# Shaping a nanobody against a bacterial multiphosphoryl transfer protein

The target was a bacterial multiphosphoryl transfer protein, of which this sequence may represent a single domain: MFQLSVQDIHPGEKAGDKEEAIRQVAAALVQAGNVAEGYVNGMLAREQQTSTFLGNGIAIPHGTTDTRDQVLKTGVQVFQFPEGVTWGDGQVAYVAIGIAASSDEHLGLLRQLTQY

Its binding site was a broad, largely hydrophobic surface formed by strands and their neighbouring loops. The starting binder was a nanobody of 125 residues: QVQLVESGGGSVQAGGSLRLSCAASGNISDFILMGWFRQGPGKEREGVASILVVVRSAYYTDSVKGRFTISQDNAKNTIYLQMNSLKPEDTAMYFCAGLQLPESSYDGISIVLYWGRGTQVTVSS

The two are predicted to dock like this:
Amino acid sequence: MFQLSVQDIHPGEKAGDKEEAIRQVAAALVQAGNVAEGYVNGMLAREQQTSTFLGNGIAIPHGTTDTRDQVLKTGVQVFQFPEGVTWGDGQVAYVAIGIAASSDEHLGLLRQLTQY
Amino acid sequence: QVQLVESGGGSVQAGGSLRLSCAASGNISDFILMGWFRQGPGKEREGVASILVVVRSAYYTDSVKGRFTISQDNAKNTIYLQMNSLKPEDTAMYFCAGLQLPESSYDGISIVLYWGRGTQVTVSS
Repeated sequence: MFQLSVQDIHPGEKAGDKEEAIRQVAAALVQAGNVAEGYVNGMLAREQQTSTFLGNGIAIPHGTTDTRDQVLKTGVQVFQFPEGVTWGDGQVAYVAIGIAASSDEHLGLLRQLTQY
Repeated sequence: QVQLVESGGGSVQAGGSLRLSCAASGNISDFILMGWFRQGPGKEREGVASILVVVRSAYYTDSVKGRFTISQDNAKNTIYLQMNSLKPEDTAMYFCAGLQLPESSYDGISIVLYWGRGTQVTVSS
């Protein structure tokens, strides 16, 4: 299991829309050494195909499966947007977790209210 | 696998206070985000308060802002919800939740959302 550090957590951020939020998250992933600069294009394409909104104010922007070669080091960057960012379909994200991963099918999303 | 166990619920008169606790069976520093959700009778579960665990930055829904405070004690692997100036509208089952990235697969990162079983808060007028 990789470990988060303070540099991976970005509280108090602002973005005018979903695309701006994703670009900020991608820039943090680049700065941390998780991805090459082109990964942002995969993240934007992934979001346009299927929203990465999980519910409860949380989104998990990440790249398409064909951007696996641009992931240099597995990791995440967490952004808190206290004013919220519209994430489409009336949804508002207050936290975006940018994920450097090779496949969106392997994110393993378990939305069980009482079974953990 | 981590368990979250809430405690501190109960009955209180309007204007009163309660402090909820959520003890994790593991290290809470392994969570990106922890928080409190509630579900009133016949209602959908809604977020109440959350905390980005590493930096301790807190978020609150508007209806509780100024009345509720989320906090954490890393030594006890516990988060708290201090609930002041309670109103009958705060009556609900309160759930602790945590978002964790417990391991990476070769092809990606697994994301796990843990839920506790809940603790009842009842606020009488």

All structures and outcomes here were computed, and none was measured in an experiment. Residues are numbered sequentially along each chain, not by an antibody scheme.

All three binding loops met the target in the starting model. In CDR1, I32 rested on target L4, V78 and I97, and L33 on target I58 and V95. CDR2 gathered L52, V54 and V55 around target I9, while its S57 formed a hydrogen bond to target Q80. CDR3 spread L99, L101, I109 and I111 over a surface that included target F2, I60, V76, I97 and I99. The framework added contacts through F37 and W115.

## CDR2 beside target I9 and Q80

Step 1 changed binder L to Q at position 52, and the predicted effect was negative. Leucine had lain against target I9 and Q80, whereas the glutamine variant could not be placed reliably on the target. Glutamine is similar in size but ends in a polar amide, which probably made it a poorer partner for the hydrocarbon side chain of target I9.

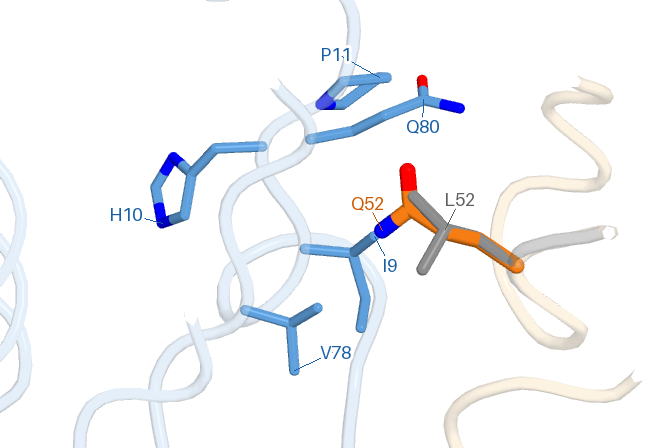
L to Q at position 52, with the variant laid onto the earlier pose, the old side chain in gray, the new one in orange, and target I9, H10, P11, V78 and Q80 in blue. Each close-up shows one of several predicted models, with close polar atoms joined by dashes; the discussion ignores those that don't recur across predictions.

In step 2, A to T at position 58 of the starting binder was predicted to be damaging. Alanine had only grazed target Q80, and threonine left the binding arrangement uncertain. So marginal a contact did not explain the loss, though a side chain branched next to the backbone may have disturbed the shape of CDR2.

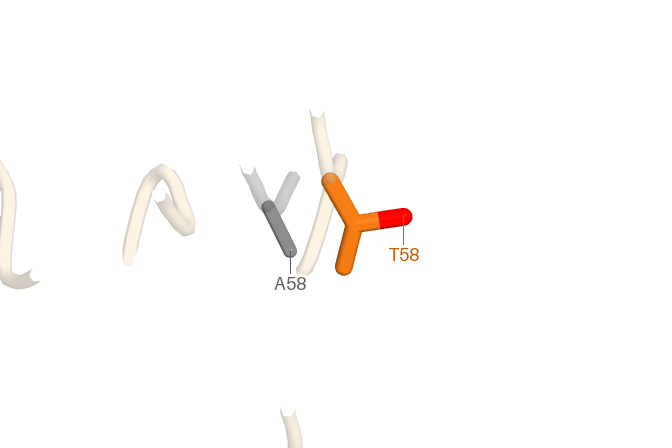
A to T at position 58, with no target residue near enough to be drawn.

Step 3, binder V to L at position 54, was predicted to be advantageous. Valine had touched target I9, and the longer leucine settled against target L4 instead. Other CDR2 residues already covered target I9, so the extra reach may have spread the loop over more hydrophobic surface. This variant became the best design so far.

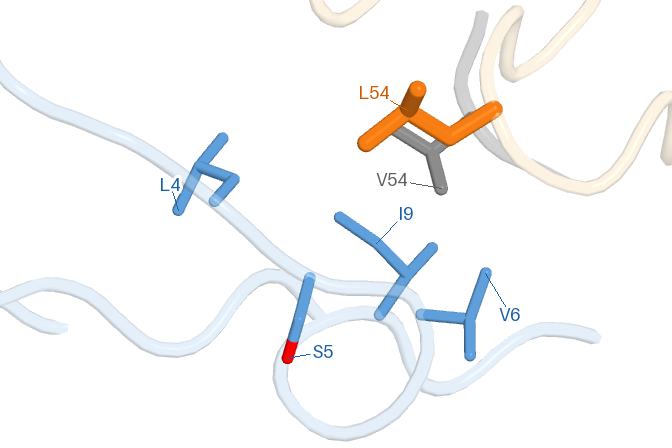
V to L at position 54, beside target L4, S5, V6 and I9.

## The three loops across the hydrophobic face

Step 4 combined two CDR3 mutations, I to Y at position 111 and L to F at position 113, with a negative predicted effect. In the best design so far, binder I111 sat against target I60 and L110, and binder L113 shared a backbone hydrogen bond with target R111. No dependable complex emerged with both aromatic rings present. Crowding was a possible cause, but this step alone could not assign it to either mutation.

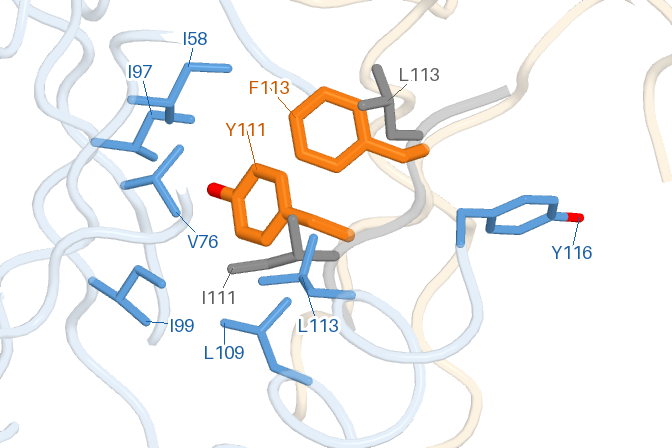
I to Y at position 111 and L to F at position 113, among target I58, V76, I97, I99, L109, L113 and Y116.

In CDR1, step 5 changed I to F at position 32 and was predicted to be severely damaging. Isoleucine had nestled against target L4 and V78, and with phenylalanine the nanobody had no clear placement. Both residues are hydrophobic, which suggested that the broad, rigid ring was a poor shape for this spot.

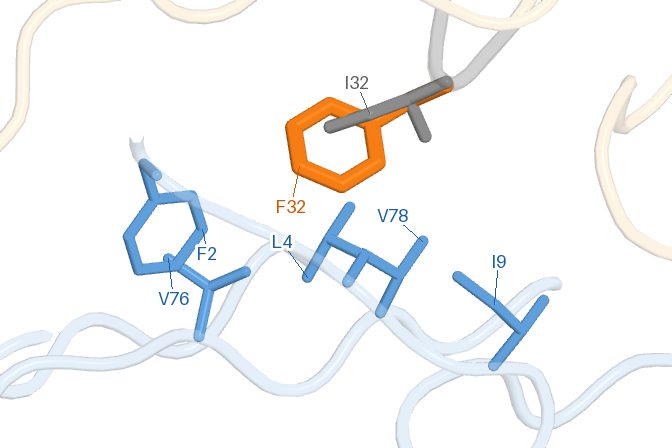
I to F at position 32, with the variant laid onto the earlier pose near target F2, L4, I9, V76 and V78.

The predicted effect of step 6, binder L to V at position 52, was negative. Leucine by then spanned target I9, P11 and Q80, while the valine variant gave no trustworthy arrangement. Valine kept the nonpolar chemistry but was perhaps too short to bridge those residues.

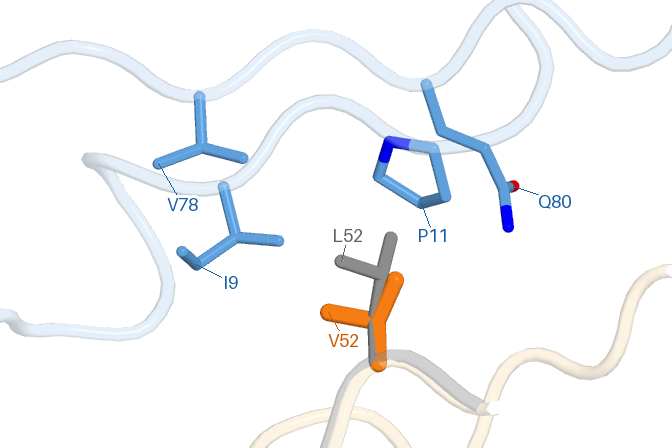
L to V at position 52, with the variant laid onto the earlier pose beside target I9, P11, V78 and Q80.

Step 7 made the binder mutation L to F at position 113 alone, and it was predicted to be advantageous. Where leucine had contributed a backbone hydrogen bond to target R111, phenylalanine pressed against target I58, plausibly burying more hydrophobic surface. It joined binder L54 in the best design so far. Since step 4 had the same parent, its loss now pointed to the tyrosine at binder position 111, either by itself or alongside this phenylalanine.

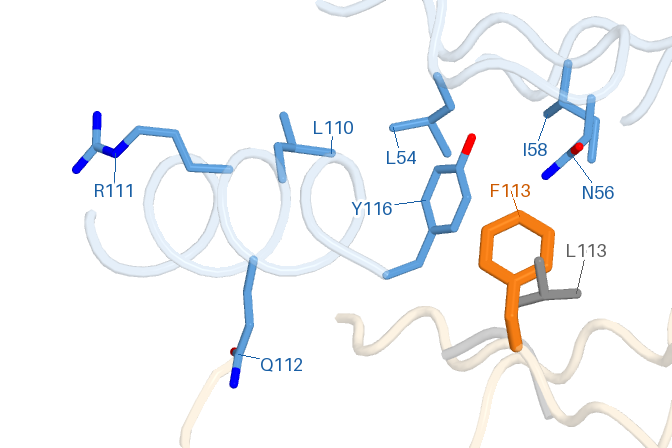
L to F at position 113, surrounded by target L54, N56, I58, L110, R111, Q112 and Y116.

Step 8 paired binder L to V at position 52 with E to L at position 103, and the predicted effect was strongly negative. Binder L52 had covered target I9, P11 and Q80, whereas E103 in CDR3 had only brushed target M1 and F2. The variant's position on the target was unresolved. Valine had already been unfavorable in step 6 and probably contributed, but the share of the other mutation remained unknown.

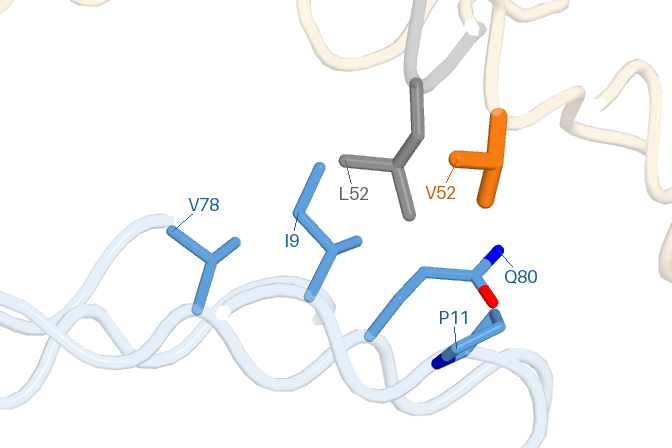
L to V at position 52, facing target I9, P11, V78 and Q80.

## CDR2 near target Q80 and CDR3 near target T74

Step 9, binder A to P at position 58, was predicted to be highly advantageous. Proline, like alanine, scarcely reached target Q80, so direct contacts did not account for the gain. Its ring restricts backbone rotation and may have held CDR2 in a favorable shape, as the threonine of step 2 would not. The proline was carried forward with binder L54 and F113.

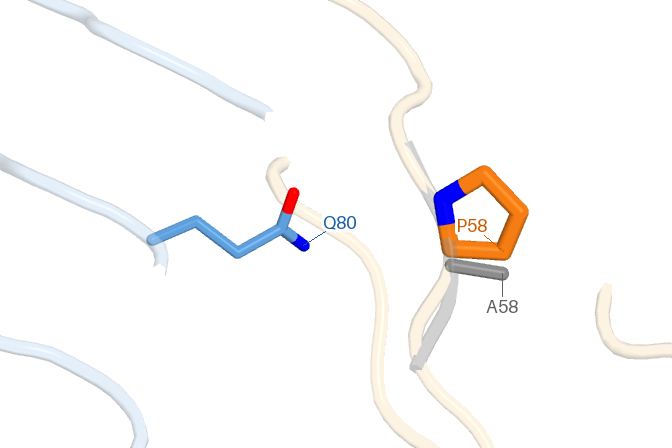
A to P at position 58, next to target Q80.

In step 10, I to A at position 109 in CDR3 had a strongly negative predicted effect. Isoleucine had lain across target T74, G75 and V76, with a backbone hydrogen bond to target G108. Alanine kept none of these and only skimmed target H106 and L109. Its lone methyl group was probably too small to anchor this part of the loop.

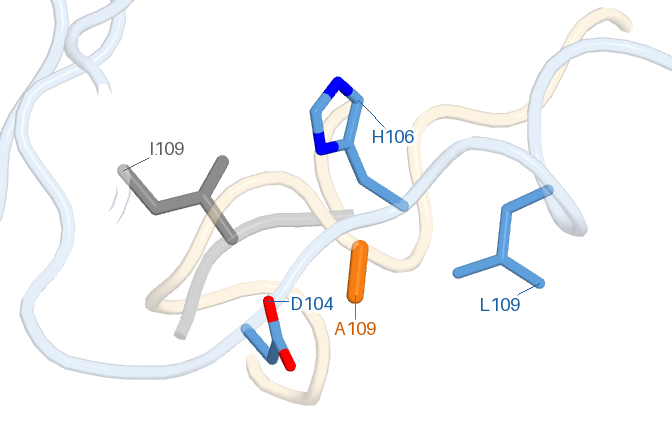
I to A at position 109, with the old binder laid onto the new pose near target D104, H106 and L109.

Binder L to F at position 52, in step 11, was predicted to be very damaging. Leucine's fit against target I9, P11 and Q80 gave way to a complex that could not be modelled with confidence. Polar, smaller and larger replacements had each fared worse, suggesting that this patch selected for both shape and hydrophobicity.

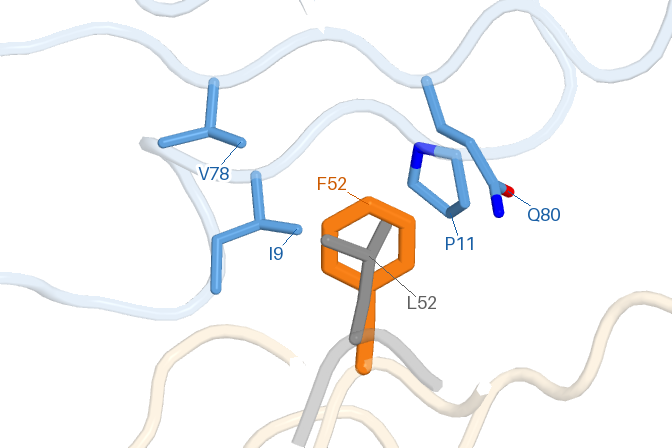
L to F at position 52, alongside target I9, P11, V78 and Q80.

Step 12 brought together binder V to I at position 55 and S to D at position 110, for a large negative predicted effect. Isoleucine retained valine's contacts with target V6, I9 and P11. Serine had lightly touched target G108, and aspartate made similarly faint contact with target H106, L107 and G108. Elsewhere, binder I32 lost its hold on target L4. Added bulk in CDR2 or a new charge in CDR3 might have shifted the fit, but the two could not be separated.

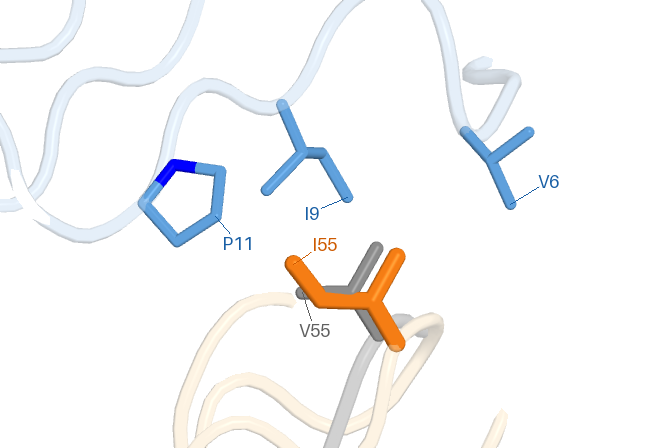
V to I at position 55, against target V6, I9 and P11.

For step 13, P to L at position 102 and D to G at position 107, both in CDR3, the predicted effect was positive. Proline had hardly met target M1 and F2, whereas leucine leaned on that methionine. Glycine, like aspartate, stayed at the fringe of target T74, A101 and S102, and also approached target S103. Binder I109 gave up its contacts with target G75 and V76. The new hydrophobic contact, the removed charge or a freer backbone could each have helped, and both mutations entered the best design so far.

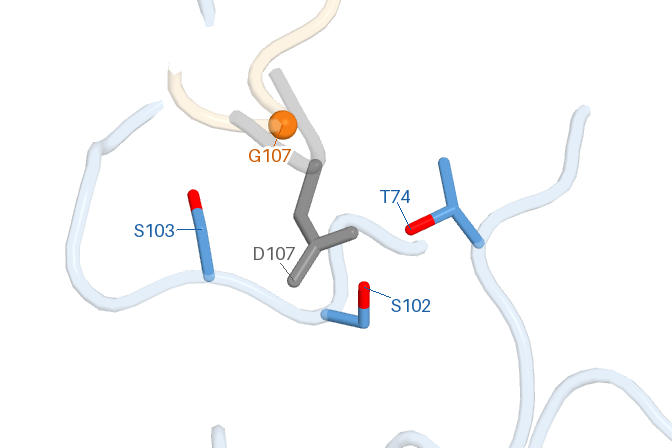
D to G at position 107, near target T74, S102 and S103.

Step 14 changed binder Y to L at position 59 and I to N at position 109, a pair predicted to be severely damaging. Tyrosine had rested on target P82 and Y94, while leucine met target Q80 and P82. Isoleucine had engaged target F2, T74 and I99, but asparagine merely brushed target F2, A101 and H106 through G108.

The changes spread further: binder L99 left target I97, binder W115 left target N56, and binder L101 lost its backbone hydrogen bond with target F2. New contacts from binder L33 to target I58 and binder L54 to target S5 apparently did not compensate. A weakened hydrophobic anchor at position 109 would agree with step 10, although losing the tyrosine may also have mattered.

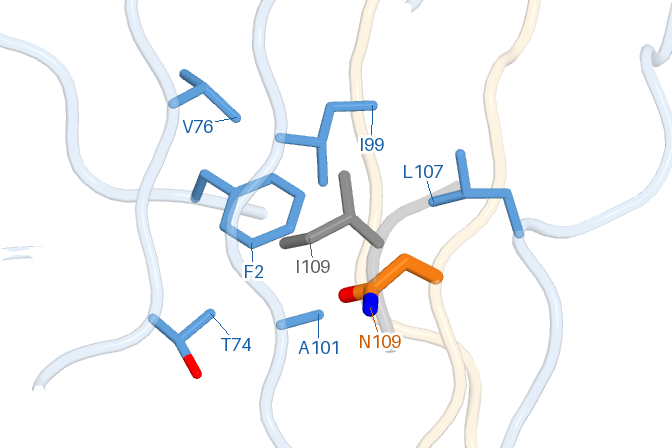
I to N at position 109, among target F2, T74, V76, I99, A101 and L107.

## CDR1 and CDR2 along the target's N-terminal segment

In step 15, binder I to Y at position 32 was predicted to be damaging. Tyrosine kept isoleucine's contact with target L4 and added hydrogen bonds to the backbone of target F2 and L4, but lost target V78. Binder L54 also gained contact with target S5, and binder I109 with target V76. As in step 5, a ring seemed to fit less well than isoleucine. The hydrogen bonds may have softened the penalty, though the two steps began from different designs.

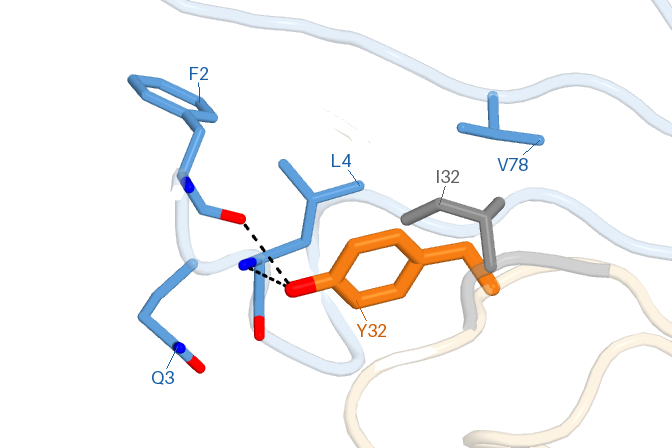
I to Y at position 32, beside target F2, Q3, L4 and V78.

Step 16 changed binder V to S at position 55, and the predicted effect was negative. Valine had fitted among target V6, I9 and P11, whereas serine only grazed the latter two. Binder S57 lost its hydrogen bond to target Q80 and settled on target P11, binder L54 picked up target S5, and binder W115 parted from target N56. The small polar side chain probably left the hydrophobic patch poorly covered and let its neighbours shift.

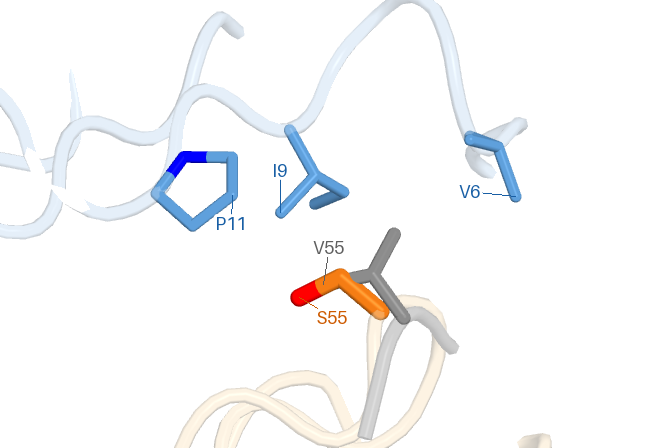
V to S at position 55, facing target V6, I9 and P11.

## The whole interface

The best design overall came from step 13 and was predicted to be a large improvement on the start. It carried V to L at position 54, A to P at position 58, P to L at position 102, D to G at position 107 and L to F at position 113.

Its sequence was: QVQLVESGGGSVQAGGSLRLSCAASGNISDFILMGWFRQGPGKEREGVASILVLVRSPYYTDSVKGRFTISQDNAKNTIYLQMNSLKPEDTAMYFCAGLQLLESSYGGISIVFYWGRGTQVTVSS

The interface was modelled with confidence. CDR1 and CDR2 covered the area around target L4, I9, V78 and Q80, while CDR3 stretched from target M1 and F2 to the target's C-terminal segment. There, binder F113 lay against target L54, I58 and L110 and made backbone hydrogen bonds with target R111 and L113.

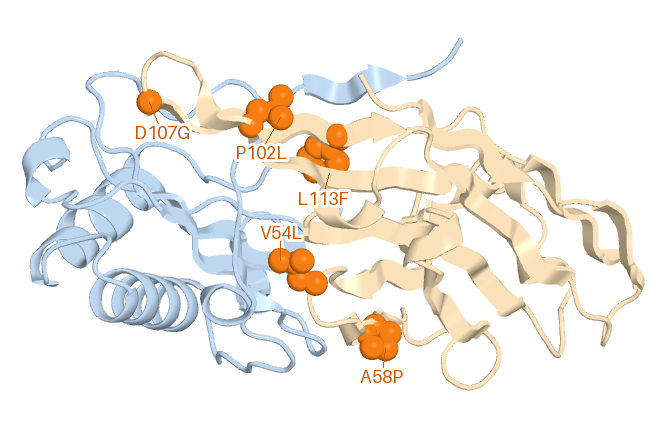
The whole final complex, with the target in pale blue, the binder in pale orange and the side chains that differ from the start as orange spheres.

Against this target, the predictions favored hydrophobic side chains of closely matched shape. Binder I32, L52, V55 and I109 appeared to carry the interface, with less direct evidence for I111. Extra bulk was favored as leucine at position 54 and phenylalanine at 113. Proline was strongly preferred at 58 despite minimal contact, and leucine at 102 with glycine at 107 was supported as a pair. Around these, the best model held hydrogen bonds from binder S57 to target Q80 and from the CDR3 backbone to both ends of the target chain.

The predictions argued against aromatic rings at binder positions 32 and 52, and probably 111, against shorter or polar side chains at 52, 55 and 109, and against threonine at 58. They favored keeping these aliphatic anchors intact, even where a replacement offered new hydrogen bonds.